The target is UDP-glucose 4-epimerase from Bacteroidota: MKRVDATDKAKNLIQQLKEKHGDLMFYQAGGCCEGTQPQCFRKGEFYLRYKDVCIGTIEDIEFWVDKDLFEYWKHAHFELDVIDAIGAGGFSLEVPLGKTFKVNYRIFTQDEINLLDEVKLNT

The starting binder is a nanobody, numbered sequentially along its chain: QVQLVESGGGSVQPGGSLRLSCVVSGYTDYIQGRGWFRQVPGKGLEWVSGIYRLTSTAYYADSVKGRFTISQDNAKNTVYLQMNSLKPEDTAMYYCAAQLIDGRRGRLKDYWGKGTQVTVSS

Modelled complex:
Amino acid sequence: MKRVDATDKAKNLIQQLKEKHGDLMFYQAGGCCEGTQPQCFRKGEFYLRYKDVCIGTIEDIEFWVDKDLFEYWKHAHFELDVIDAIGAGGFSLEVPLGKTFKVNYRIFTQDEINLLDEVKLNT
Amino acid sequence: QVQLVESGGGSVQPGGSLRLSCVVSGYTDYIQGRGWFRQVPGKGLEWVSGIYRLTSTAYYADSVKGRFTISQDNAKNTVYLQMNSLKPEDTAMYYCAAQLIDGRRGRLKDYWGKGTQVTVSS
């Protein structure tokens, strides 16, 4: 059972960004409110902390989550989506294109929890 | 408390140059990136340029590419915007922004300066 997936809109945007920037990565920070949306960087351009969690891949792009956030959200499925809106600030690669990545969350069923893929830790 | 202080704004004729500076202070978190936004009165914020601290990789809006250069001096916690070949449409309030990551909690937060005015006119 995959922990992260993407809508077709998000996959299309990812392809545009890969063509422009090369290999990518996603990072979902902890905390509430502002700054809680995933951000897209070139692979290797984000400072991952010890024990940050890769919850899976989208189009071969790793999706990383803050270690403390993962402890609270390990039962949630992350669906990466895109809003066609000029979002407030941030340093995510989609912002210059007038777009914003977002995540739609849902809670896994108990049967799904029993089948979850393993995560990778930043060591 | 985190503070961003811009400087280097002013008035210049078309074709002229200005260099903006922004110093970030009062932080204990990692700076992930810094950049510049601008705003014309009555319009929304426009992203201008950004630079990531770790790689010094720079990014530009199409409207400024080839004319503006962003750079950083990490020892001084300063980001610069060299603005060449200035046009009247570059007239705006320029805001420095920084994205910080809490090394303990992984929280991302954007911080903003109060802005510095750039005016390009004959």

All structures here, and all verdicts on binding, come from computation rather than measurement.

Binder Y59 lies against target H21, R42 and L93 and hydrogen-bonds to E45, while binder Q99 bonds to target Q39 and touches F91. What does Y59D/Q99R do?

Predicted binding is far weaker, and the starting design remains the running best. No reliable pose emerges, but aspartate may repel target E45, and arginine may fit poorly beside target F91.

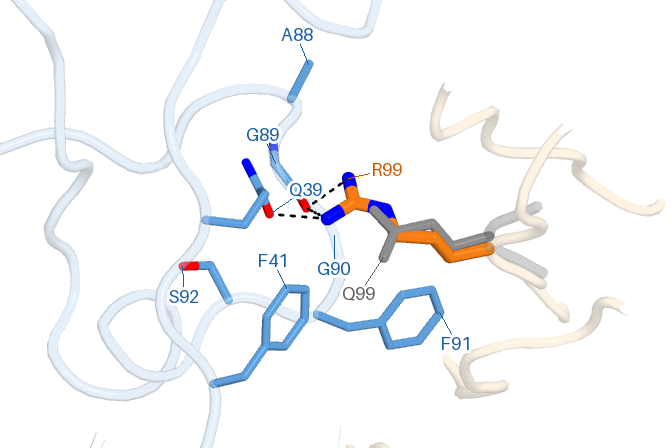
Q99R is shown near target Q39 and F91, with the old side chain gray, the new one orange and target residues blue. In every panel, a dashed line is a polar contact in that particular model; the description keeps to bonds found in a majority of the models.

How does Q32D/R105K fare, given that binder Q32 contacts target F41, F46 and the E45 backbone, while binder R105 only grazes the target?

It underperforms badly in silico and cannot be placed with confidence. A carboxylate beside aromatic rings and a glutamate is a plausible cause, though neither substitution is tested alone.

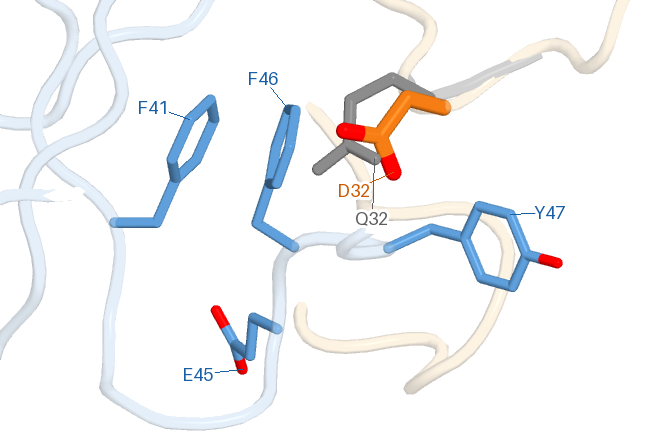
Q32D is laid onto the earlier pose, beside target F41, E45 and F46.

Binder Y52 rests on target F41 and E45 and bonds to the F91 backbone, and binder T55 hydrogen-bonds to target E45. What follows from Y52V/T55I?

The pair is computed to be unfavorable. The pose is uncertain, but losing both a ring and two hydroxyls probably costs packing and hydrogen bonds.

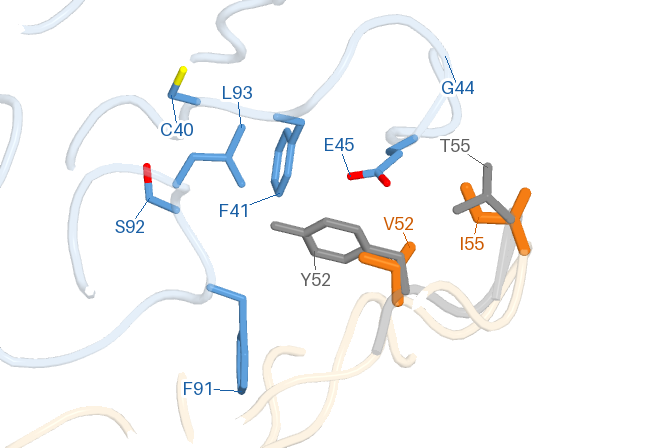
Y52V/T55I is shown with target F41, E45 and F91.

What about R34M/Q99W, where binder R34 skims target F91 and binder Q99 engages target Q39 and F91?

Predicted binding drops steeply, with no dependable pose. Tryptophan may be too bulky here, or the arginine may matter in ways its contacts do not reveal.

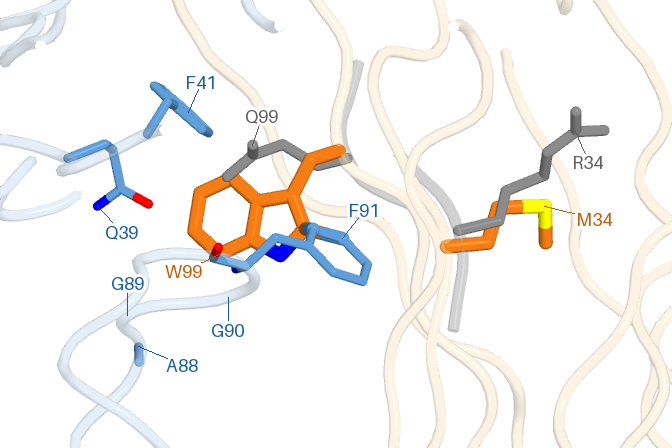
R34M/Q99W is shown near target Q39, F41 and F91.

R34S/Y59H replaces that same lightly engaged arginine and the tyrosine spanning target H21, R42, E45 and L93. How does it compare?

This mutant underperforms in silico, and its placement is unresolved. The shorter histidine may be unable to reproduce tyrosine's reach.

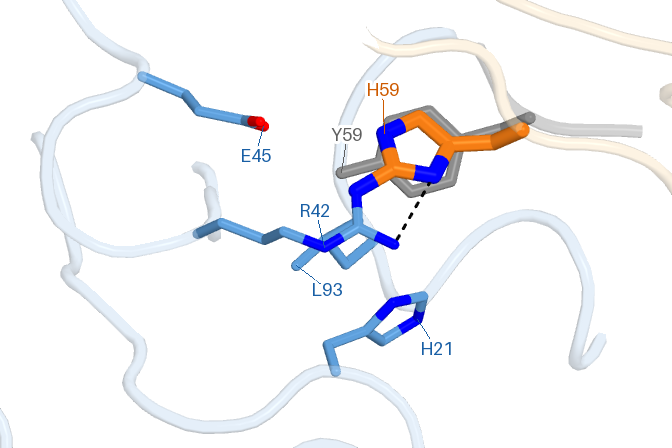
Y59H is shown among target H21, R42, E45 and L93.

Y52S/R105L/L108S changes the ring on target F41 and E45, a peripheral arginine, and a leucine against target A29, Q39 and F46. What is the effect?

It is computed to be strongly unfavorable, so the starting design still stands. No convincing complex forms in the model, perhaps because two serines leave too little nonpolar surface against the target's phenylalanines.

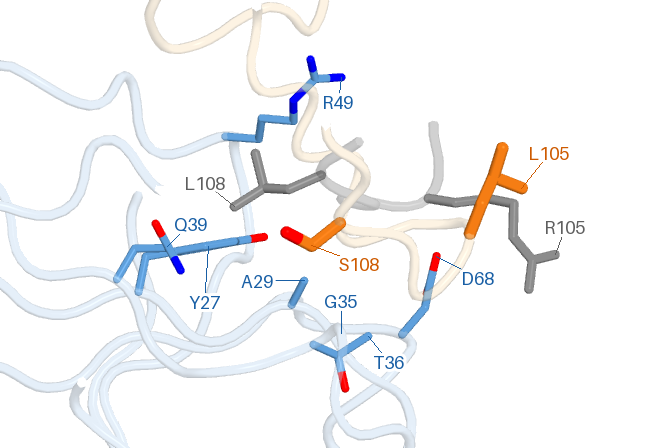
R105L/L108S is shown with target Y27, A29, Q39 and R49.

Binder T57 touches and hydrogen-bonds to target E45, and binder I101 leans on target F46. What happens with T57S/I101L?

The modelled interface improves, and this becomes the running best. Serine keeps the hydrogen bond, while leucine reaches target R49 as well as F46. Binder Q32 trades contact with target F41 for a bond to the Y47 backbone, and binder L108 gains target Y27. These conservative substitutions seem to adjust the fit while preserving the chemistry.

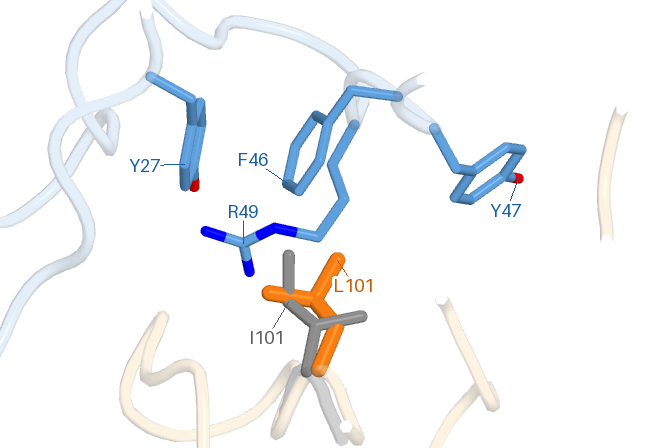
I101L is shown beside target Y27, F46 and R49.

Binder G33 hardly reaches target F91, whose backbone hydrogen-bonds with binder Y52. How does G33A/Y52F perform?

Predicted binding is stronger, and both substitutions are kept. Alanine now presses on target F91, and phenylalanine retains the contacts with target F41 and E45 without the hydrogen bond. The hydroxyl appears dispensable, at least alongside the added methyl group.

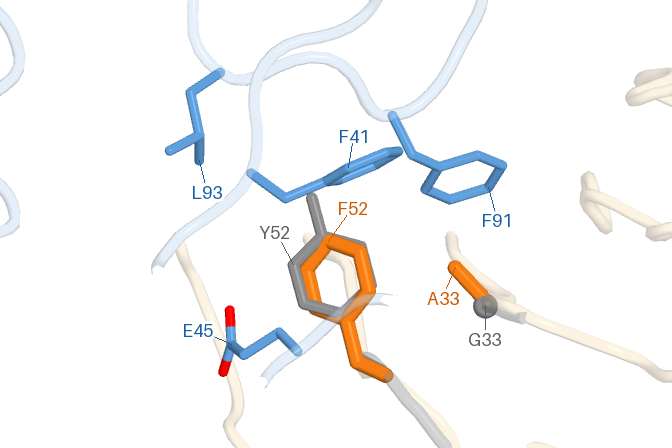
G33A/Y52F is shown with target F41, E45 and F91.

Binder Y30 sits on target Y47, and binder Y59 now touches target H21 and bonds to R42 and E45. What comes of Y30H/Y59E?

The modelled interface deteriorates. Histidine still meets target Y47, and glutamate forms salt bridges with target K20 and R42 and a bond to H21. These may not repay the lost ring and bond to target E45, although Y30H could share the blame.

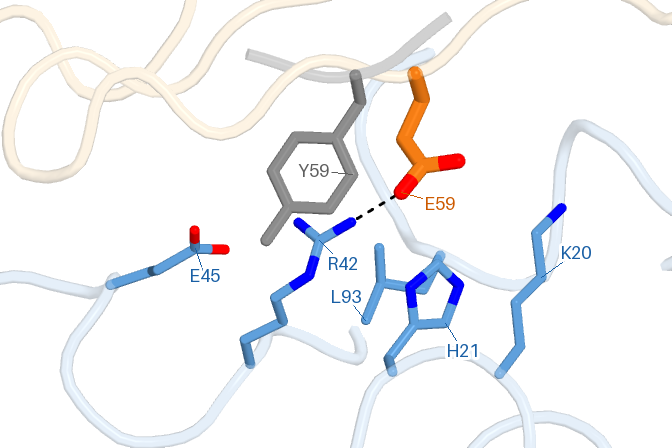
Y59E is shown among target K20, H21, R42 and E45.

Binder Q32 touches target F46 and bonds to the E45 and Y47 backbones, while binder L54 only brushes that loop. What does Q32N/L54K bring?

It outperforms the running best in silico and replaces it. Asparagine keeps only target F46, but lysine bonds to the target G44 backbone and lies along G44, E45 and Y47. That new grip plausibly outweighs the lost bonds.

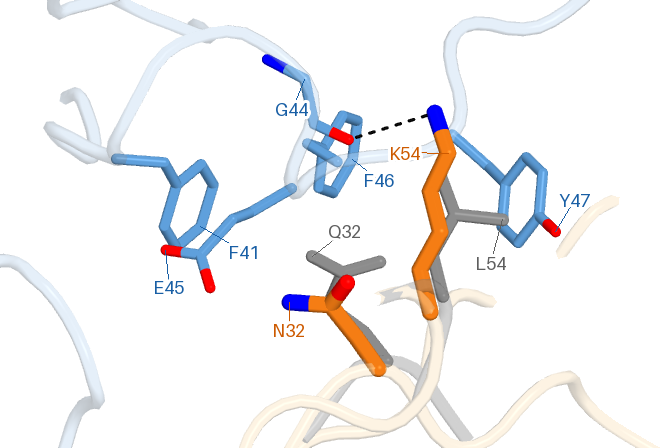
Q32N/L54K is shown along target G44, E45, F46 and Y47.

With binder N32 on target F46, and binder Q99 still engaging target Q39 and F91, how does N32Q/Q99F do?

Predicted binding is much weaker. Glutamine regains the target Y47 backbone, and phenylalanine contacts target F41 and F91. However, the bond to target Q39 disappears, as does the one from binder D110 to the target G90 backbone, which may leave polar groups unsatisfied.

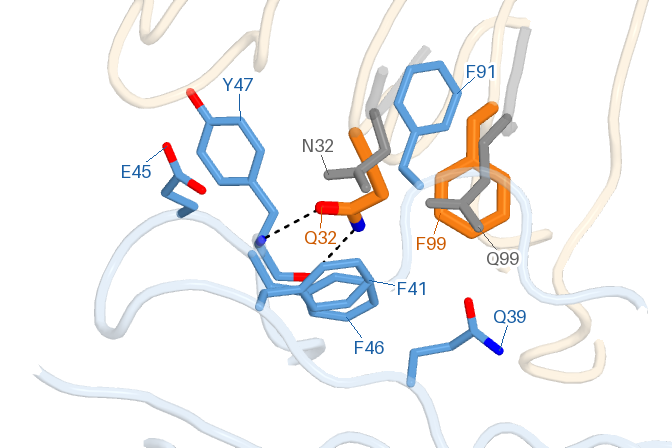
N32Q/Q99F is shown with target Q39, F41, Y47 and F91.

Binder K54 holds target G44, E45 and Y47, and binder A97 touches target F91. What is the result of K54S/A97G?

The mutant is computed to be unfavorable. Serine bonds to the target E45 backbone but lacks lysine's packing, and glycine scarcely reaches target F91. Either loss of surface could account for the result.

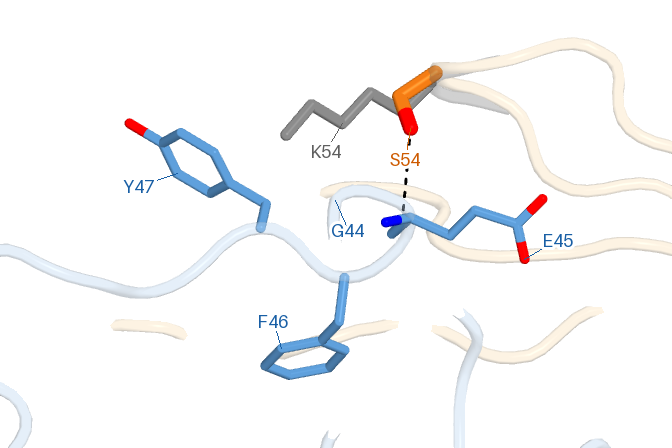
K54S is shown beside target G44, E45 and Y47.

Q99F/D110Y replaces the binder's hydrogen-bond partners for target Q39 and the G90 backbone. Where does it land?

It underperforms by a wide margin in silico. Both new rings meet target F91, and phenylalanine also reaches target F41 and F46. Meanwhile binder K54 loses packing against target G44 and E45, and binder Y59 against target R42, suggesting that the rings fit at the expense of other contacts.

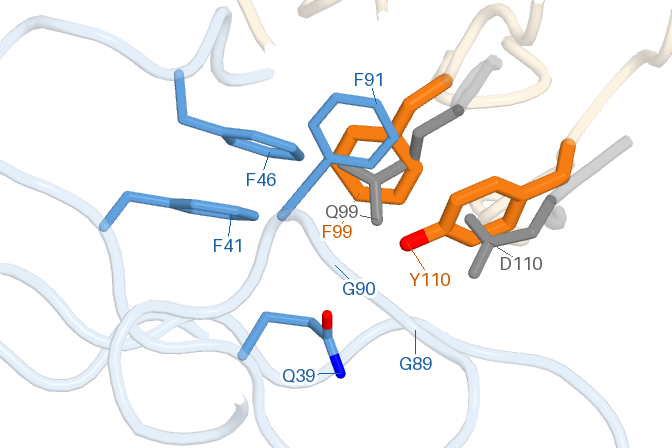
Q99F/D110Y is shown near target Q39, F41, G90 and F91.

What happens when N32Q/Q99F/D110Y changes the residues on target F46, Q39, F91 and G90 all at once?

Predicted binding is stronger, giving a new running best. Binder Q32 touches target F46 and Y47 and bonds to the latter's backbone, F99 meets target F41 and F91, and Y110 also meets target F91. Binder R53 gains contact with target Y47. Since omitting either N32Q or D110Y is strongly unfavorable in the model, the substitutions appear to depend on one another. The contacts alone do not explain why.

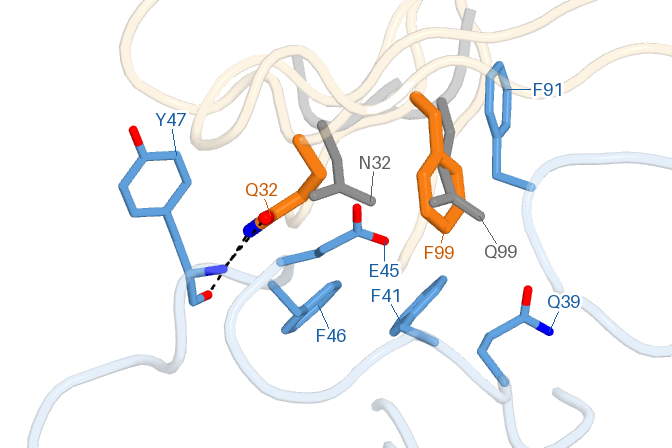
N32Q/Q99F is shown among target F41, F46, Y47 and F91.

Binder F52 rests on target F41 and E45, and binder L101 on target Y27, F46 and R49. How does F52M/L101D fare?

The modelled interface improves, and both substitutions carry forward. Methionine keeps the ring's partners, while aspartate exchanges nonpolar contacts for a salt bridge with target R49. Binder framework residue W47 also gains target F91 and V95. Charge pairing and a more flexible side chain may together let the binder settle more closely.

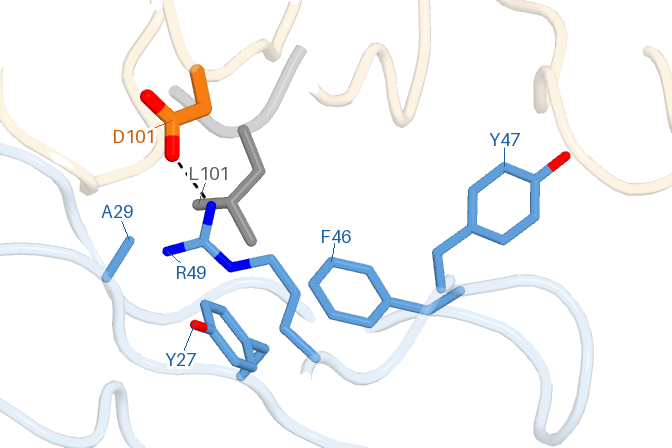
L101D is shown with target Y27, F46 and R49.

Binder M52 contacts target F41 and E45, while binder Y110 now covers target Q39, G90 and F91, bonding to Q39 and the F91 backbone. What does M52F/Y110I do?

Predicted binding weakens. Phenylalanine keeps the same partners, but isoleucine touches only target G90, and binder W47 loses target F91 and V95. Because phenylalanine served at position 52 before, the missing tyrosine is the likelier cause.

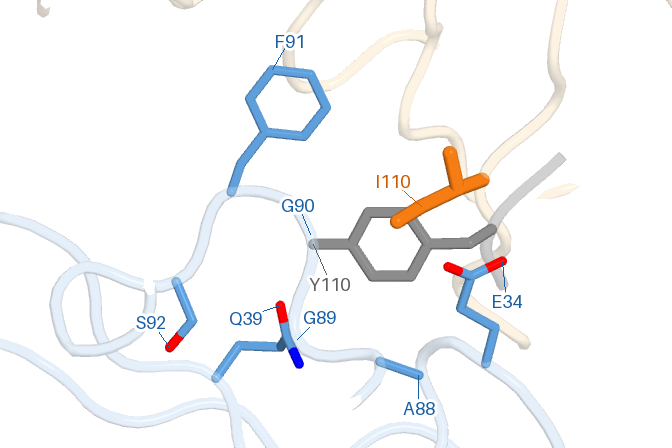
Y110I is shown near target Q39, G90 and F91.

The overall best carries G33A/Y52M/L54K/T57S/Q99F/I101D/D110Y, has a confidently modelled interface and far outperforms the start in silico: QVQLVESGGGSVQPGGSLRLSCVVSGYTDYIQARGWFRQVPGKGLEWVSGIMRKTSSAYYADSVKGRFTISQDNAKNTVYLQMNSLKPEDTAMYYCAAFLDDGRRGRLKYYWGKGTQVTVSS

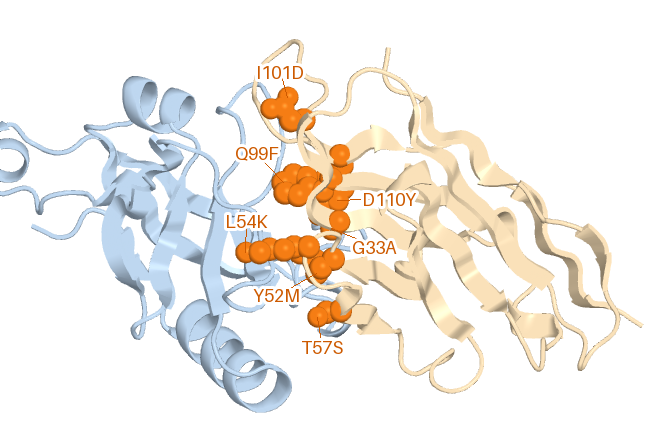
The final complex shows the target in pale blue and the binder in pale orange, with side chains that differ from the start as orange spheres.

The predictions favor a binder that covers target F41, F46 and F91 with nonpolar side chains: alanine at binder positions 33 and 97, tryptophan at 47, methionine or phenylalanine at 52, and leucine at 108. Phenylalanine at 99 is favored only when accompanied by both glutamine at 32 and tyrosine at 110, which hydrogen-bond to the target Y47 backbone and Q39 respectively.

Around that patch, they favor hydroxyls at binder positions 55, 57 and 59 for target E45, lysine at 54 along the target's G44 to Y47 loop, and aspartate at 101 facing target R49. They argue against replacing binder Y59, placing an acid at 32, or putting small side chains at 52, 54 and 108. Because the substitutions came in groups, these preferences are best treated as features of combinations.